The target is a DUF6922 domain-containing protein.

Target sequence: MAHPPVWLQGTLWSAKVQTMDMEKDKAYIIHQVLAYGTLAEMLWVLHTYSQEVIRRVFTTVPYKDYRPARFSFIKNYFLGIQGIPMDERRYVKNIPRDIQS

Starting minibinder: NEEEEEEVLEEFSDLIAELLREEGFDSYDDLDEDERRSIKRVLRKHAKKARRLGMSPLSLILYVVSAVRAKIKAIKEQ

A model of the two together, with the target as the first chain:
Amino acid sequence: MAHPPVWLQGTLWSAKVQTMDMEKDKAYIIHQVLAYGTLAEMLWVLHTYSQEVIRRVFTTVPYKDYRPARFSFIKNYFLGIQGIPMDERRYVKNIPRDIQS
Amino acid sequence: NEEEEEEVLEEFSDLIAELLREEGFDSYDDLDEDERRSIKRVLRKHAKKARRLGMSPLSLILYVVSAVRAKIKAIKEQ
């Protein structure tokens, strides 16, 4: 069982990294890092799982924990998949004030 | 237009904050208006160019980070 590195623990806060498996938990690891991680952590994910795996997880496994601007950044710039239709409501956490504006 | 330019800045806000902290700034609040404007201009120009050129995700991020970090360093050394 390959565990995520200890230095990701601050971003992977739902459980101790020593109890995680990089393959079984890859959707959680990818989403947590894309939603909350530093640049170095995002680059680690990109090199660890490949672009194709990350795009597949991002587009096929909804994860309702992104801020609106962060979701947009990941989709449009980090992954460059702006043309792929996605339901933002399945990814963006608590769409604040957007209901009023 | 200004609304679309503000959307790009919001999209990159976490990245900018990270780069500012790397150079010892807490946030944009440590900078004056001209300094903030210049970082935003550098970011918009480079992000738009990288996207237009179809750069890979890694290449895009490195290109933008390098340009923005260089601008922040120039501001710090003034």

Every structure and outcome here is a computed prediction, with no measurement of binding behind it.

The first step makes the edit P57W in helix 4 of the starting design, which serves as the current lead. The proline rests against target L79. The predicted effect is strongly negative. The variant cannot be placed on the target with confidence, possibly because the bulky indole does not fit where the compact proline ring sits.

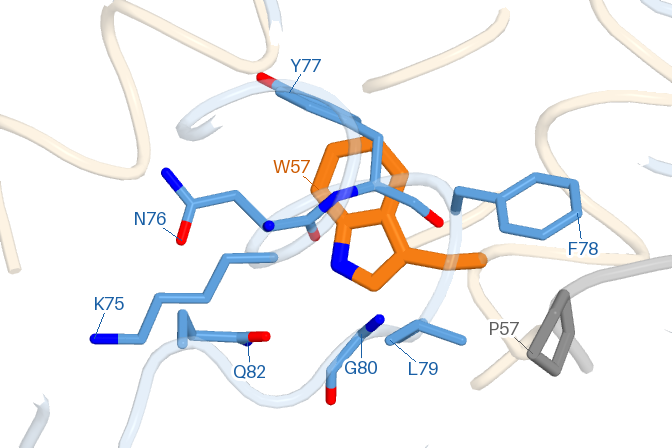
P57W laid onto the earlier design's pose near target Y77, F78 and L79, with the old side chain gray, the new one orange and target residues blue. Here and below, any dashes link polar atoms that lie close in one sampled model; only those that persist from model to model count as bonds in the text.

Next comes F12Y, in binder helix 1, where the phenylalanine packs against the rings of target F73 and Y77. This edit has a large negative predicted effect. Tyrosine touches the same residues, so the contacts alone do not explain the drop; its hydroxyl may be costly to bury without a hydrogen-bond partner.

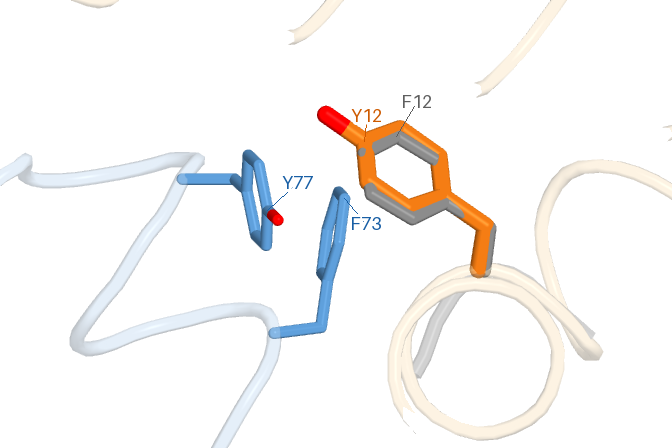
F12Y on the binder, with target F73 and Y77.

F12I replaces the same phenylalanine, the partner of target F73 and Y77, with a branched aliphatic residue. The predicted effect is sharply negative, and no reliable binding pose emerges. Hydrophobicity alone seems insufficient here, and the flat shape of the ring probably matters.

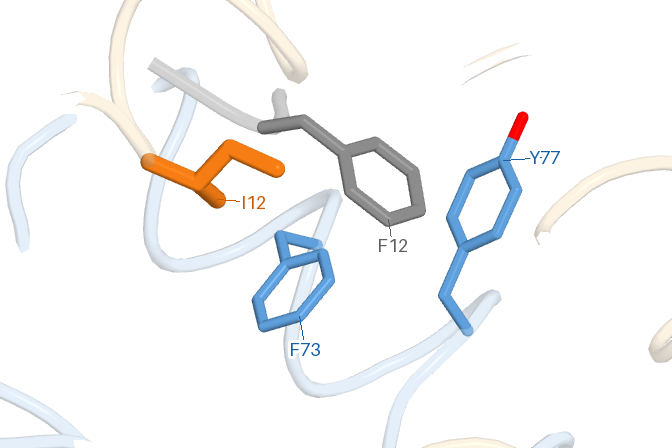
F12I beside target F73 and Y77.

In binder helix 3, R51Q changes an arginine that lies against target Y77 and hydrogen-bonds to the backbone of target N76. The predicted effect is neutral, so the current lead stays. Glutamine keeps the Y77 contact without the hydrogen bond, which suggests that this bond contributes little.

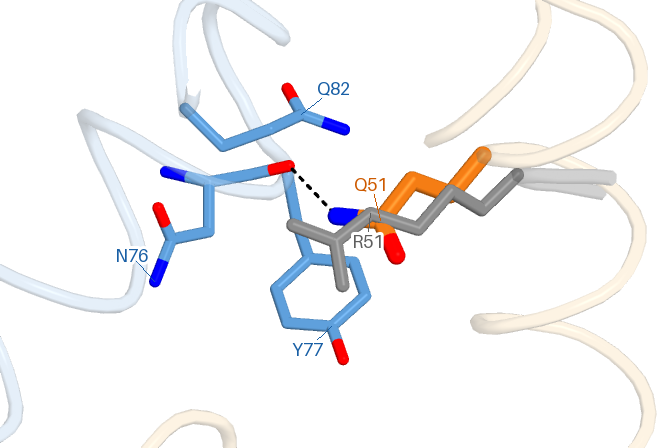
R51Q with target N76, Y77 and Q82.

The following step, L58P, alters a helix 4 leucine that touches target L46. Its predicted effect is negligible, and the edit is not kept. Proline still meets L46 and also reaches target Q51. Proline usually disrupts helices, but this position may lie near enough to the start of the helix to tolerate it.

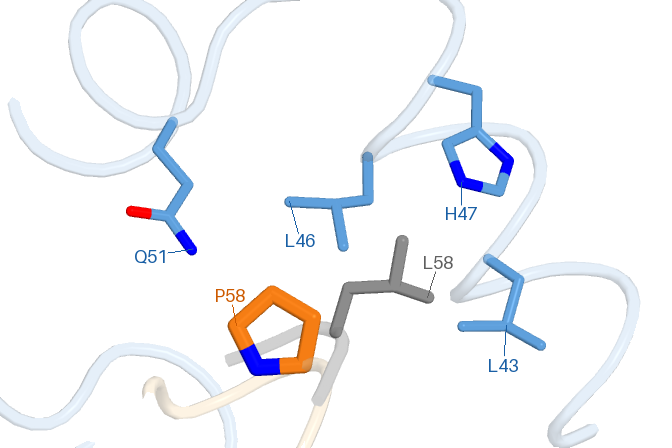
L58P among target L43, L46, H47 and Q51.

R51F puts an aromatic ring in place of the binder arginine that contacts target Y77 and the N76 backbone. The predicted effect is negative by a wide margin. Phenylalanine packs against target Y77 and Q82, and binder E10 picks up target A69, but binder E11 loses its hydrogen bond to N76 and its packing against Y77. The rigid ring may disturb how helix 1 sits on this patch.

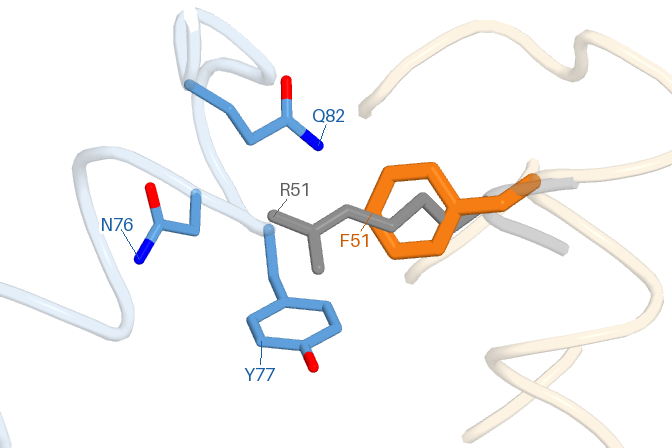
R51F near target N76, Y77 and Q82.

L58E swaps the binder leucine next to target L46 for an acidic residue. The predicted effect is positive, and this variant becomes the current lead. Glutamate holds on to L46, adds packing against target L43 and H47, and hydrogen-bonds to H47. It likely suits this mixed surface because its methylene groups can lie along the leucines while its carboxylate meets the histidine.

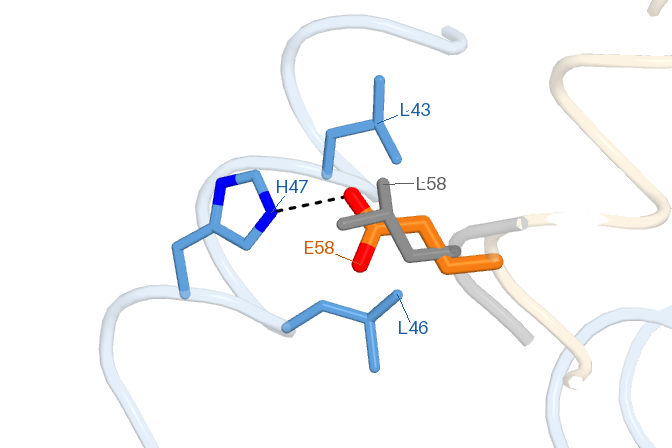
L58E with target L43, L46 and H47.

With E58 in place, E11F edits a helix 1 glutamate that lies against target S72, F73 and Y77 and hydrogen-bonds to N76. A strongly negative predicted effect follows. The binder shifts, and the new ring sits against target L39, M42 and F73. Binder E4 gains hydrogen bonds to target S72 and N76, but binder F12 leaves target F73 and Y77, and binder D14 loses its salt bridge to target R67. The new hydrophobic contacts apparently cost more than they supply.

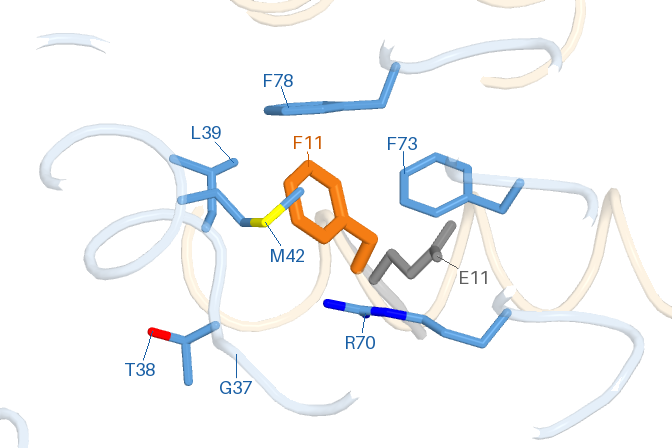
E11F, with the old binder laid onto the new pose, near target L39, M42, R70 and F73.

R51F is now made in the design carrying E58, where the arginine still contacts target Y77 and the N76 backbone. The predicted effect is again strongly negative, this time without a dependable pose. Similar results in both backgrounds suggest that the ring itself is a poor fit.

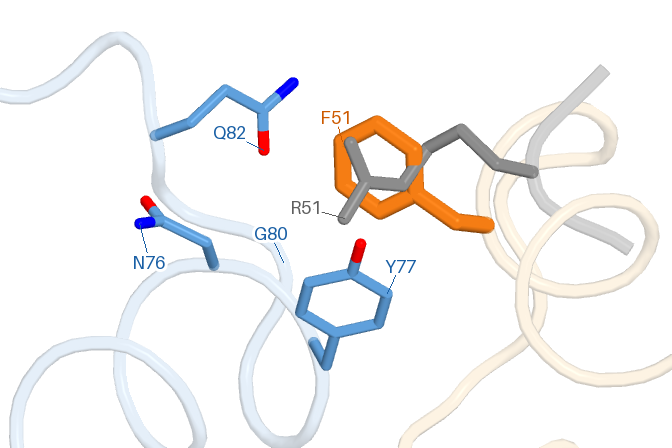
R51F with target N76, Y77, G80 and Q82.

E58Y replaces the binder glutamate that packs against target L43, L46 and H47 and hydrogen-bonds to the histidine. The predicted effect is negative. Tyrosine covers the same residues but makes no such bond. Binder A47 and P57 gain packing, while binder R51 loses its bond to the target N76 backbone and binder I61 parts from target Y77. Plausibly, the ring gives up the H47 bond without reaching any new surface in return.

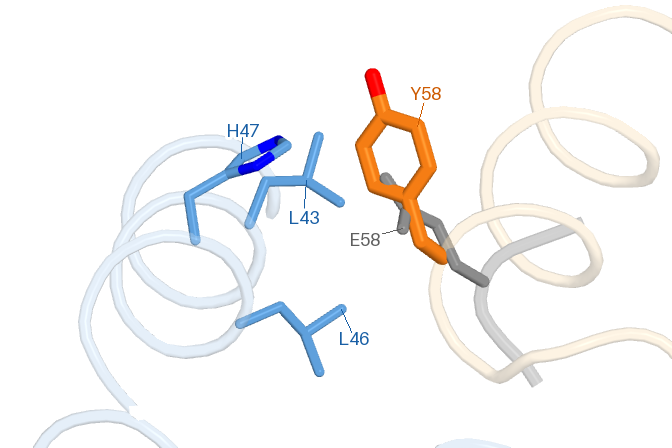
E58Y against target L43, L46 and H47.

F12G removes the binder side chain that meets target F73 and Y77. The predicted effect is heavily negative. Glycine makes no lasting contact with the target, and binder E11 and R51 both lose their hydrogen bonds to target N76, although binder A47 and P57 gain some packing. The edit probably leaves a gap at the interface and may also loosen helix 1.

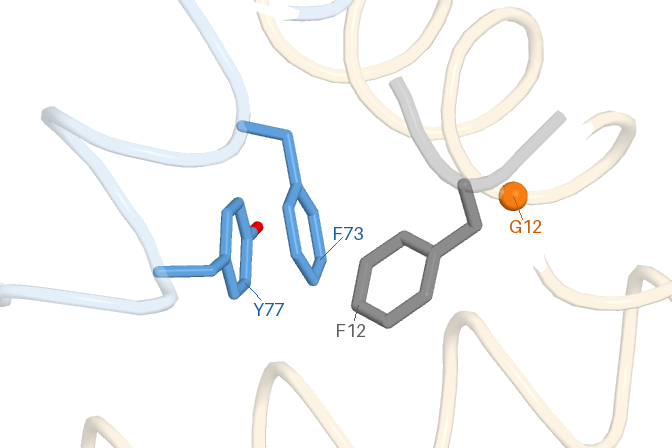
F12G alongside target F73 and Y77.

E10L changes a helix 1 glutamate that only grazes target A69. With a neutral predicted effect, it leaves the current lead as it is. Leucine makes equally faint contact with A69, and binder E58 slips away from target L43. Position 10 seems too peripheral for added hydrophobicity to pay off.

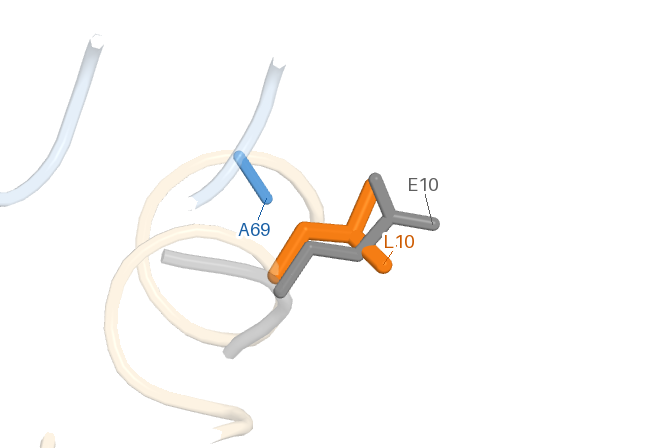
E10L near target A69.

F12L tries leucine in place of the binder ring that rests on target F73 and Y77. Here the predicted effect is large and negative, and the binder's placement becomes uncertain. Leucine is both hydrophobic and comfortable in helices, so the likely deficit is the size and shape of the phenyl ring.

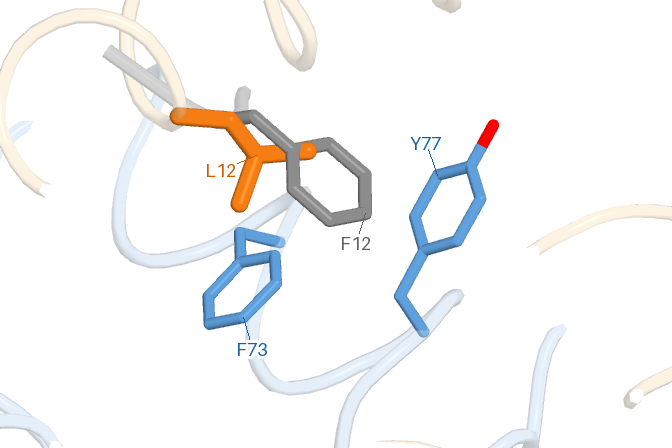
F12L with target F73 and Y77.

E58W brings a large aromatic residue to the site where binder glutamate contacts target L43 and L46 and hydrogen-bonds to H47. The predicted effect is roughly neutral, and E58 is retained. Tryptophan gives up H47 but spreads across target L39, L43, L46 and F78. This wider hydrophobic reach, which tyrosine lacks, may make up for the missing hydrogen bond.

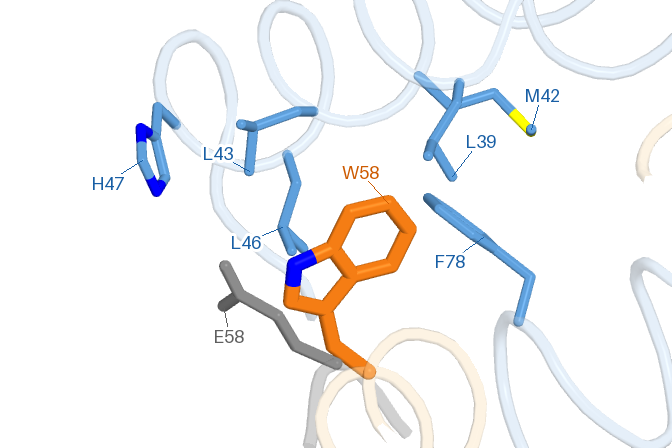
E58W among target L39, L43, L46, H47 and F78.

E18D shortens a helix 1 glutamate that lies against target T38 and L39 and hydrogen-bonds to the L39 backbone. The predicted effect is strongly negative. Aspartate preserves that bond and the T38 contact but no longer packs against L39. Binder L15 also loses L39, and binder E58 loses target L43, while binder E11 and L62 gain contacts with target S72 and L43, respectively. The shorter side chain may reach the backbone only at the expense of the surrounding packing.

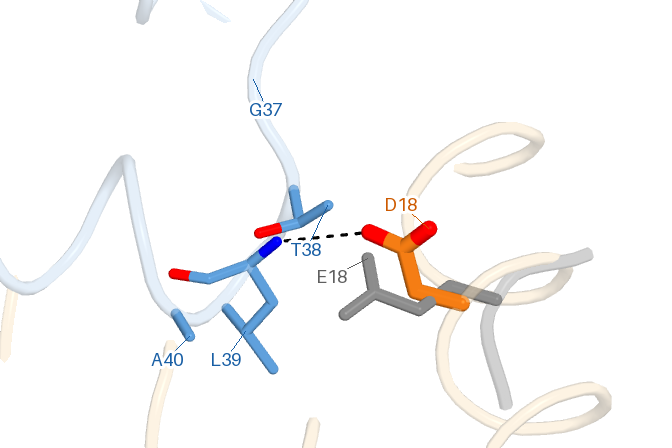
E18D beside target G37, T38, L39 and A40.

E18T gives the same binder position, next to target T38 and L39, a small uncharged residue. The edit has a steeply negative predicted effect and yields no trustworthy pose. Threonine is short and less suited to a helix; together with the aspartate result, this suggests that the reach of glutamate matters.

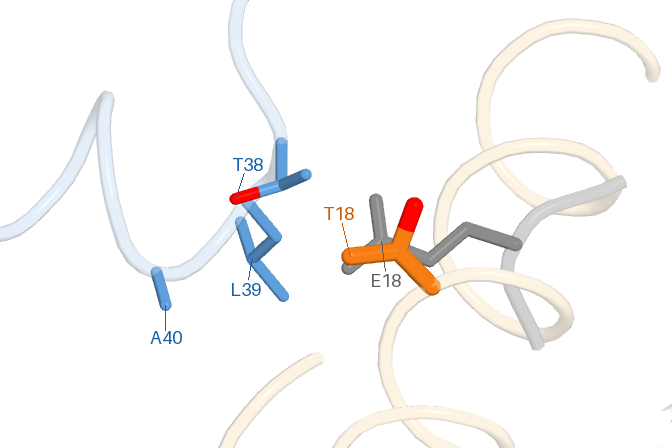
E18T with target T38, L39 and A40.

R51V places a small hydrophobic residue where the binder arginine touches target Y77 and bonds to the N76 backbone. The predicted effect is positive, and V51 joins E58 in the current lead. Valine keeps only the Y77 contact, and the binder settles into a different pose. Binder V8 takes over target S72 and F73 from binder E11, which also loses its bond to N76, and binder E5 now hydrogen-bonds to Y77. Glutamine drops the backbone bond too without any gain, so the benefit may come from valine's compactness allowing helix 1 to reseat.

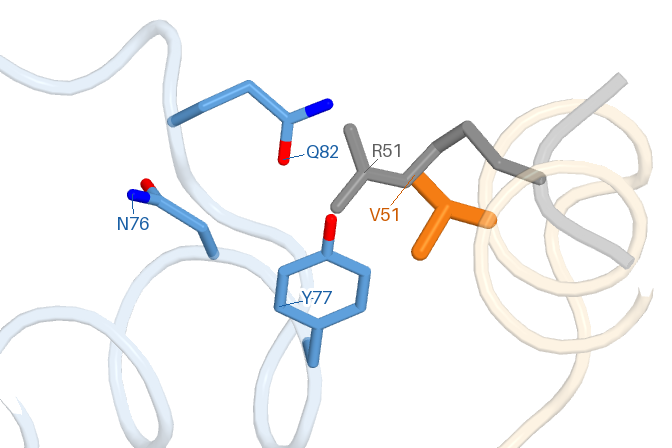
R51V near target N76, Y77 and Q82.

E6Q removes the charge from a helix 1 glutamate that has no persistent contact with the target. The predicted effect is negative. Glutamine makes no stable contact either, yet the pose moves: binder E11 returns to target S72, F73 and N76, while binder E5 loses its bond to Y77 and binder V8 leaves S72 and F73. Local contacts do not explain this, though it hints that the seating of helix 1 is easily tipped.

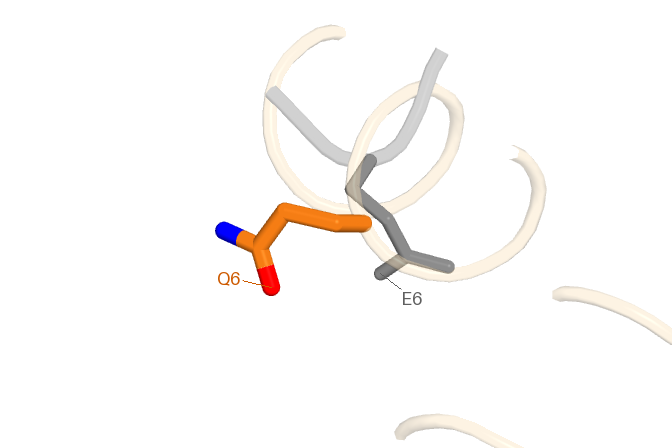
E6Q on the binder, with no target residue close enough to be drawn.

The best design overall carries L58E and R51V. It is predicted to bind better than the starting design, and its interface is modelled with confidence.

Final sequence: NEEEEEEVLEEFSDLIAELLREEGFDSYDDLDEDERRSIKRVLRKHAKKAVRLGMSPESLILYVVSAVRAKIKAIKEQ

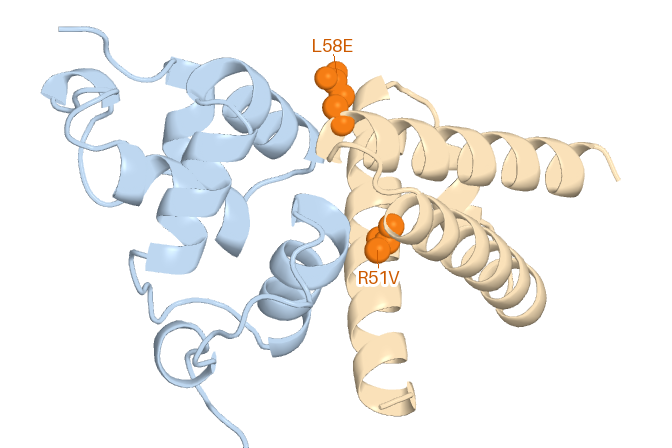
The whole final complex, with the target pale blue, the binder pale orange and the side chains that differ from the start as orange spheres.

The predictions favor a binder that covers the target's aromatic residues F73, Y77 and F78 and its leucines L39, L43 and L46 with closely fitting hydrophobic side chains. In the final design these come from V8, L9, F12, L15 and L19 in helix 1, A47 and V51 in helix 3, and P57, L60 and I61 in helix 4. Glutamates supply the polar links: binder E11 forms salt bridges with target R67 and R70, while binder E5 and E58 hydrogen-bond to target Y77 and H47, respectively.

At binder position 12 the predictions favor phenylalanine, with tyrosine, isoleucine, leucine and glycine all far behind. Position 18 does best with the full length of glutamate near target T38, and position 51 with a compact valine against target Y77. Position 58 is more permissive, favoring glutamate that bonds to target H47 or, about equally, tryptophan that spans the nearby hydrophobic surface. The edits to avoid are phenylalanine at 11 or 51, tryptophan at 57, shorter side chains at 18 and, less severely, tyrosine at 58 or glutamine at 6. Several of these add contacts while displacing others, so an edit is best judged by how the whole binder is predicted to sit afterward.